# Editing a minibinder against a type 1 fimbrial pilin

The starting design was a largely helical, 92-residue minibinder lying across strands and loops of pilin, a type 1 fimbria component from Enterobacterales.

Target: MKMKLSNIALATMMAVFSFSVFDAQATDTHNGTVTFNGKIIDTPCSVSQDDLAQTIEFGEISKTVLEGGGTSVIKPFDITLKDCSIETSTSAKVVFSGGTAAGTNNKLLALHGTAGGAGIAVLYSGEKVSFDGATAAVSNYKLVNGDNTLSFTSYVQKLPTDTDVTTGNFESTANFVISYE

Starting design: DKKEKLKKLSKESKEDFKEFLEFIKEQYPNSEIKIKDGYYLEFDEEHKKEGEMLNRAFIQEILQKYIKAGLLDQEKVNRMSLKEKAELLEKL

Predicted starting complex, target first:
Amino acid sequence: MKMKLSNIALATMMAVFSFSVFDAQATDTHNGTVTFNGKIIDTPCSVSQDDLAQTIEFGEISKTVLEGGGTSVIKPFDITLKDCSIETSTSAKVVFSGGTAAGTNNKLLALHGTAGGAGIAVLYSGEKVSFDGATAAVSNYKLVNGDNTLSFTSYVQKLPTDTDVTTGNFESTANFVISYE
Amino acid sequence: DKKEKLKKLSKESKEDFKEFLEFIKEQYPNSEIKIKDGYYLEFDEEHKKEGEMLNRAFIQEILQKYIKAGLLDQEKVNRMSLKEKAELLEKL
């Protein structure tokens, strides 16, 4: 009886008379959005979103350099395994997958776009990785507590076929999977 | 036997570094590239982040050869900072 009948009656009267409300003023407002994304995982290490979704820009590459057996500039990229705890897992493995150019033993990513006759290599410790989705690019990496940095390089080269290099734009995508043991 | 493996890898690493330096100078022709700590390349401020990644990749490639030869332990190397790794290579 403390939330009085007058409160109920007031709410009812307000509902009845609310139809007569009109806007007294218009003011400009800014309505913005902040998006918070993340993933809680059960793994010995975490990886930043920046490392999970990287873009490598090669810029302009000389057709003549590629046809002469050279490469693009070398573009490095890192994957940092952050805040690792090695109590239950002591090693890491990385496997790459992607669409490769024919005749390259899954070692050169195919170019998508108007450019052709070239492919993209990724290297770990001086060796080209395979993009077959099965062969470890990084095998049995001995983890330490804290941060562990996996360092890769990449470059564009002419395909080993007789296909001439053609000018144009290109894009390629590779996926990677990190597993722990 | 271990001494001979070390001598061979040290000689090869110096040759690999010379090739690395030449390639980096071609890639960054308008930048002054300085050698620090034997195997570390100092880049200008514009290329500092990319340069650190290139140094790490090269130093890792060389150290991996020593690990595969049984001359260094991978876990101990993985505990080292990039600076410590560069200093180790200079002494080898």

Binder helix 2 ran over the target's Lys75–Asp78 strand and reached its Ser125 loop. Helix 1 met target Val73 and Ile74, while helix 3 met the target loop around Lys142. All structures and binding changes here were computed, not measured. Each trial edited the best design so far, called the baseline.

## Trial 1: S10K, I35V, N55T, Q64D

Of these binder residues, only Gln64 had a steady contact, against target Ser125. The variant ranked better and became the baseline. Asp64 added a hydrogen bond to that serine, and binder Met53 gained contact with target Phe77. A short carboxylate plausibly suited the serine hydroxyl, though no edit was isolated.

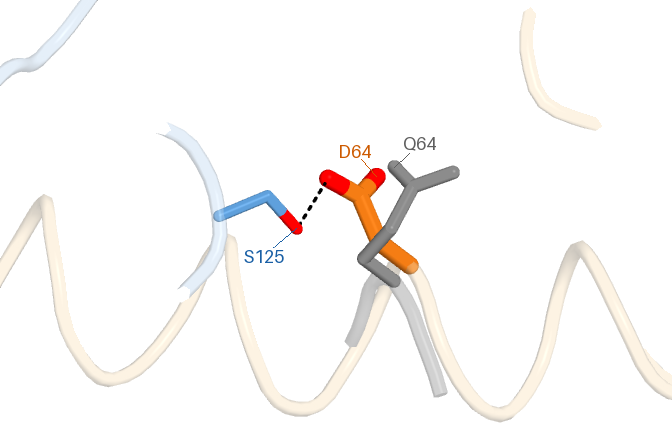
Q64D beside target Ser125, with the old side chain gray, the new one orange and the target blue. The close-ups each come from a single predicted structure, whose polar contacts are dashed; the discussion ignores those that don't recur across predictions.

## Trial 2: D16K, Q27F, M53K, N78T

Binder Gln27 and Asn78 hydrogen-bonded to the target backbone at Ile74 and Lys142, respectively. Binder Met53 covered target Pro76–Asp78, and Asp16 had no steady partner. The calculation strongly disfavored the set. Both backbone bonds vanished, and Lys53 missed target Phe77. These losses probably outweighed the new packing on target Ser72 and Val144.

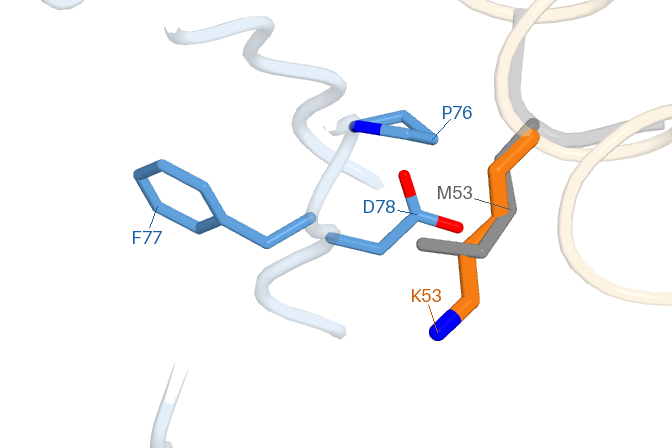
M53K with target Pro76, Phe77 and Asp78.

## Trial 3: Q27M, A57V, E61I, Q74E

The binder's Gln27 and Gln74 bonded to the target backbone, its Glu61 rested on target Ser125 and Gly126, and its Ala57 grazed target Ser151 and Thr153. This variant ranked far worse. It could not be placed reliably, so the cause remained uncertain, although methionine cannot reproduce an amide's hydrogen bonding.

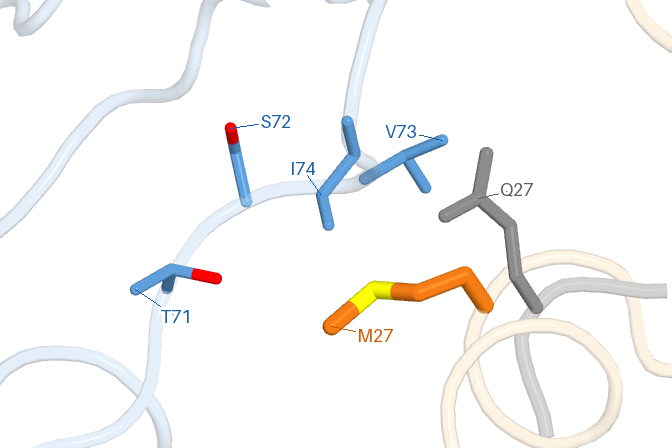
Q27M beside target residues Thr71 to Ile74.

## Trial 4: E50K, M53I, R56D, E75P

Flanking Met53, binder Glu50 and Arg56 formed salt bridges with target Lys75 and Asp78. Binder Glu75 only brushed target Lys142 and Val144. The modelled interface deteriorated sharply, leaving no dependable pose. Both charge reversals would have set like charges together, and proline may have disturbed helix 3.

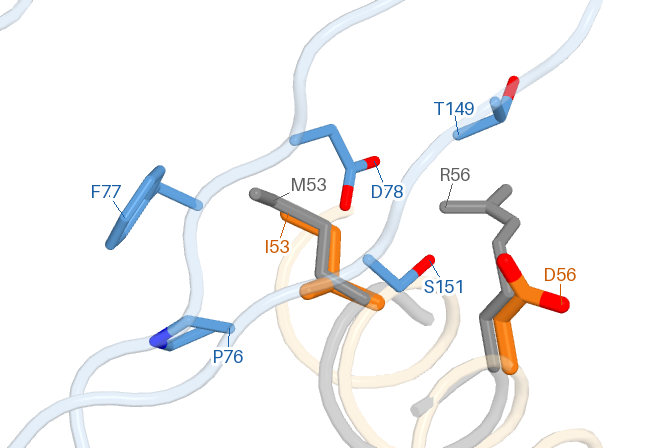
M53I and R56D, overlaid on the baseline pose, with target Pro76 to Asp78, Thr149 and Ser151.

## Trial 5: M53Q, R56I, A57I, D64E

These edits all lay on binder helix 2, where Met53 and Arg56 met target Asp78, Ala57 sat near target Ser151, and Asp64 bonded to target Ser125. Together they were expected to reduce affinity greatly. No trustworthy arrangement emerged. Losing the salt bridge and crowding the alanine's site were possible causes.

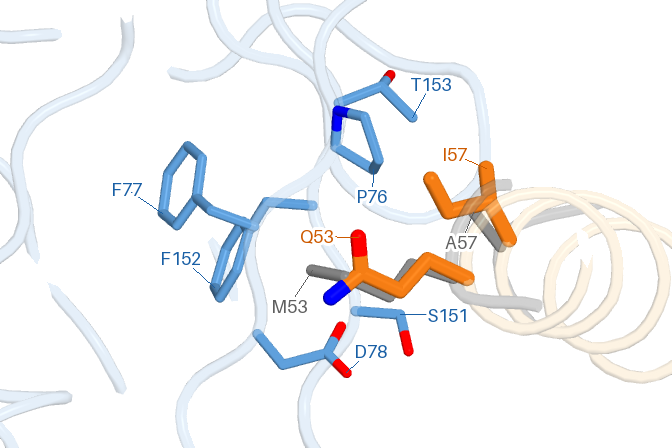
M53Q and A57I, overlaid on the baseline pose, with target Pro76 to Asp78 and Ser151 to Thr153.

## Trial 6: Q27N, R56Y, E61K, Q74K

The binder's two glutamines bonded to the backbone of target Ile74 and Lys142, its Arg56 paired with target Asp78, and its Glu61 touched the target's Ser125 loop. The ranking fell far below the baseline, and the binder's placement became uncertain. Disturbing several polar anchors together may have been responsible.

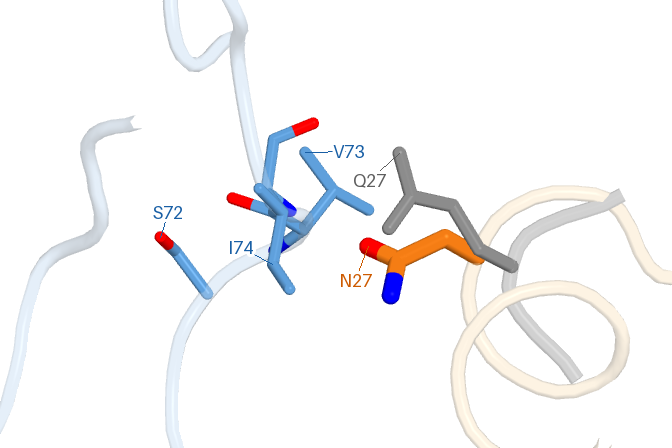
Q27N, overlaid on the baseline pose, near target Ser72, Val73 and Ile74.

## Trial 7: F23K

Phe23, on binder helix 1, leaned against target Ile74. The calculation favored lysine, and the edit was carried forward. Lys23 touched the same isoleucine, so the contacts did not explain the gain. Perhaps its hydrocarbon stem preserved the packing while its charged tip suited the surrounding water.

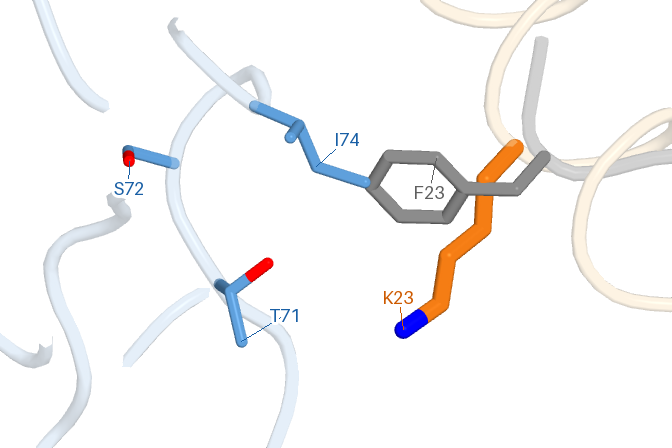
F23K with target Thr71, Ser72 and Ile74.

## Trial 8: E46K

Glu46, on binder helix 2, had no lasting target contact. The ranking was essentially unchanged, and the baseline stayed. Lys46 also found no partner, which probably explained why this charge reversal was tolerated.

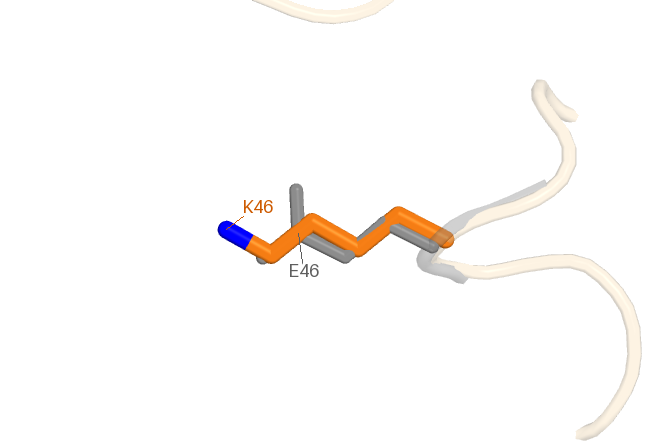
E46K, with no target residue near enough to draw.

## Trial 9: K23E, E61S, D64E, Q74E

Binder Lys23 touched target Ile74, binder Glu61 and Asp64 engaged the target's Ser125 loop, and binder Gln74 bonded to target Lys142. The combination was heavily disfavored by the calculation.

Most contacts survived, and helix 1 even gained some, but Ser61 missed target Gly126 and binder Glu50 left target Pro76. These modest changes did not readily explain so large a drop. New negative charges at binder positions 23 and 74 may have contributed.

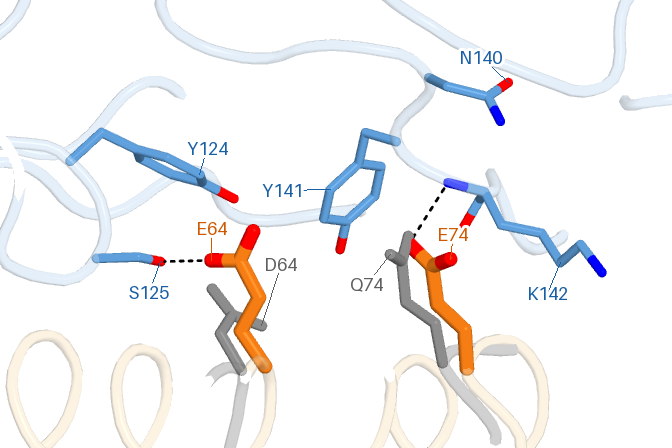
Q74E and D64E with target Tyr124, Ser125 and Asn140 to Lys142.

## Trial 10: Q27F, M53L, E61R, N78G

In the binder, Gln27 and Asn78 held the target backbone, Met53 spanned target Pro76–Asp78, and Glu61 lay against target Ser125 and Gly126. The result ranked far worse. Arg61 kept the loop contacts, but both backbone bonds disappeared, Leu53 missed target Phe77, and binder Leu54 lost target Ile74. The resemblance to trial 2 suggested that the amides, the methionine or both mattered.

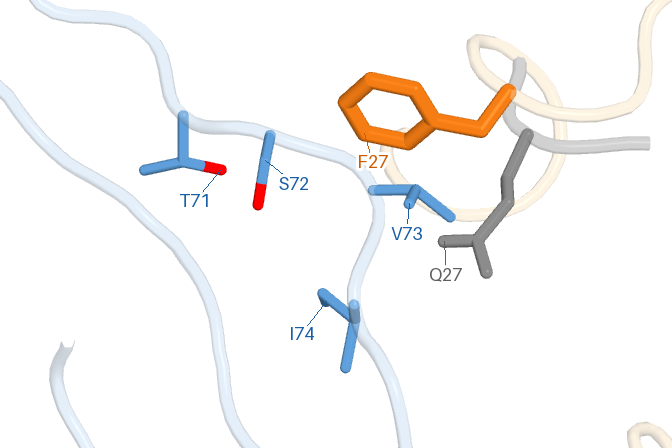
Q27F beside target residues Thr71 to Ile74.

## Trial 11: E50R, L54I, E61Q, Q74L

Binder Glu50 paired with target Lys75, and binder Leu54 nestled against target Ile74 and Pro76. The binder's Glu61 and Gln74 met target Ser125 and Lys142, respectively. A large loss of affinity was predicted, with no reliable docking. Arg50 may have repelled target Lys75, and a leucine side chain could not replace the glutamine's hydrogen bond.

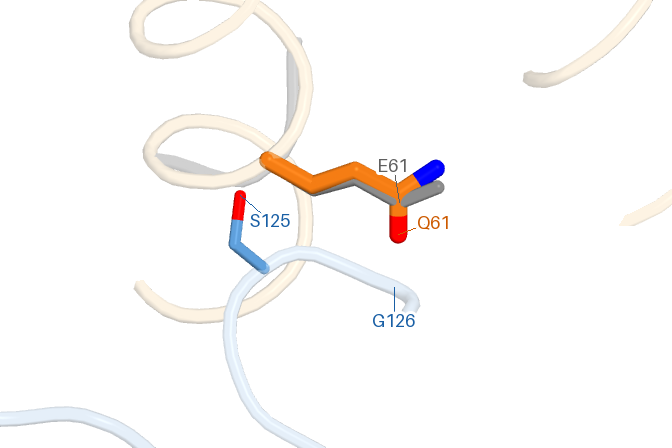
E61Q with target Ser125 and Gly126.

## Trial 12: K85R

Lys85, on binder helix 4, made no steady contact with the target. The calculation showed no real preference, so the edit was not kept. Arg85 likewise stayed out of the interface and preserved the charge, presumably changing little.

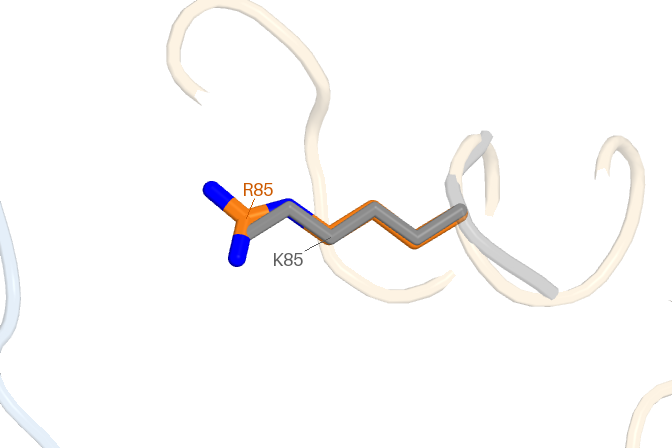
K85R, with no target residue within drawing range.

## Trial 13: Q27A, M53K, D64Q, N78F

Binder Gln27, Asp64 and Asn78 hydrogen-bonded to separate target loops, while Met53 lay on the target's Pro76–Asp78 stretch. The modelled interface deteriorated severely. No credible pose remained to inspect, but alanine and phenylalanine lack hydrogen-bonding side chains, which probably contributed.

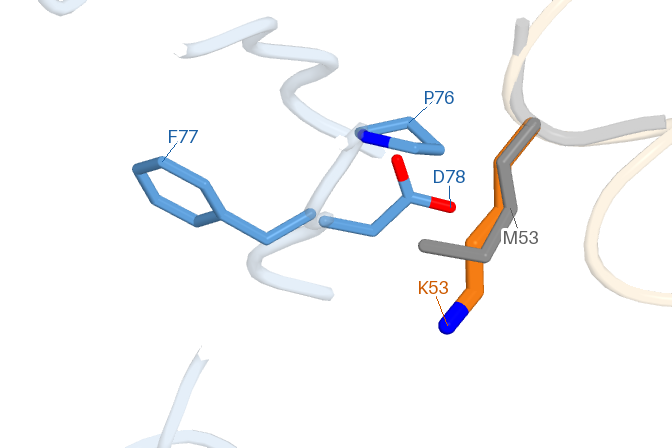
M53K alongside target Pro76, Phe77 and Asp78.

## Trial 14: D16A, L21Y, Y40L, I59L

None of these binder residues, spread over helix 1, strand 2 and helix 2, touched the target consistently. The variant ranked better and replaced the baseline. The new residues made no steady contacts either, and binder Asp64 kept its hydrogen bond to target Ser125 while losing its packing there. The contacts left the gain unexplained; an effect on the binder's own fold was possible.

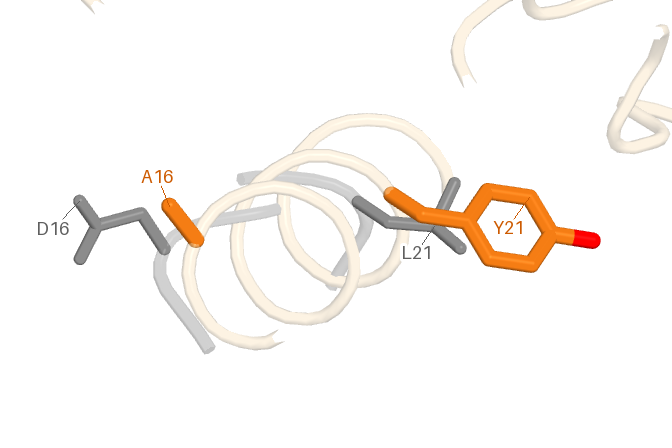
D16A and L21Y, with no target residue close enough to show.

## Trial 15: D64R

Binder Asp64 hydrogen-bonded to target Ser125. Arginine was disfavored by the calculation, and aspartate stayed. Arg64 touched the serine without that bond and formed a salt bridge with target Glu127, while binder Gln60 gained contacts with target Tyr124, Ser125 and Ser151. The short side chain's hydrogen bond may have been worth more than a flexible salt bridge.

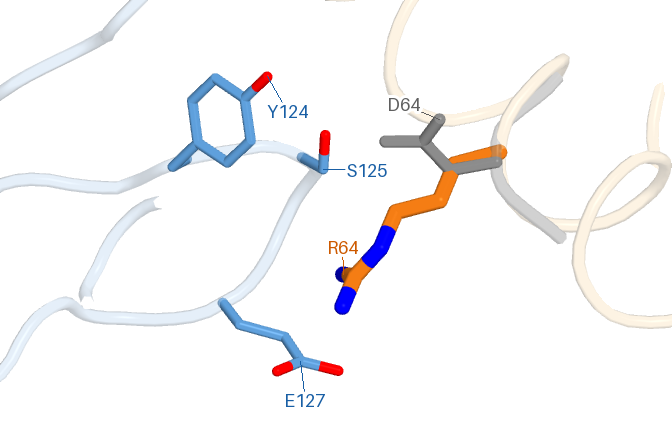
D64R with target Tyr124, Ser125 and Glu127.

## The final design

The best design came from trial 14 and ranked far better than the start, with a confidently predicted interface. It carried S10K, D16A, L21Y, F23K, I35V, Y40L, N55T, I59L and Q64D.

Final design: DKKEKLKKLKKESKEAFKEFYEKIKEQYPNSEIKVKDGYLLEFDEEHKKEGEMLTRAFLQEILDKYIKAGLLDQEKVNRMSLKEKAELLEKL

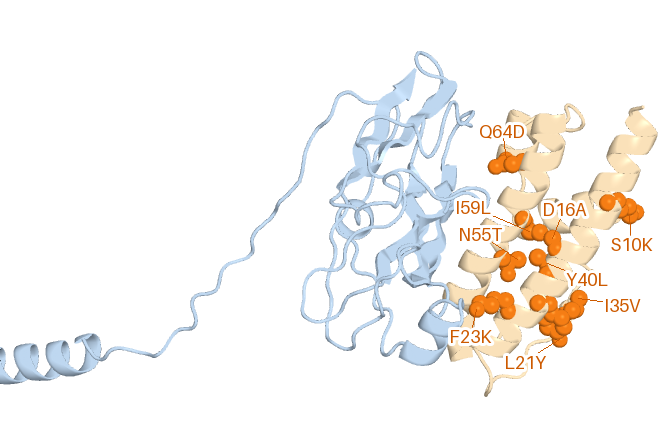
The final complex, with the target pale blue, the binder pale orange and side chains that differ from the start as orange spheres.

## What this target wants from a binder

The predictions favored a central helix matched to the target's Lys75–Asp78 strand: an acid at binder position 50, arginine at 56, and hydrophobic Met53 and Leu54 over target Pro76. On either side, they favored amides at binder positions 27, 74 and 78, hydrogen-bonding to the target's loop backbone. Binder Glu61 covered target Ser125 and Gly126. These positions were only edited in groups, so their individual importance remained an inference, and binder Arg79, against target Val144, went untested.

Single edits gave firmer evidence: the calculation preferred lysine to phenylalanine at binder position 23, and aspartate to arginine at 64. Overall, the predictions argued against reversing the salt-bridge charges, replacing several interface residues at once, or assuming that extra contacts mean a better design. Edits outside the interface were tolerated and sometimes favored.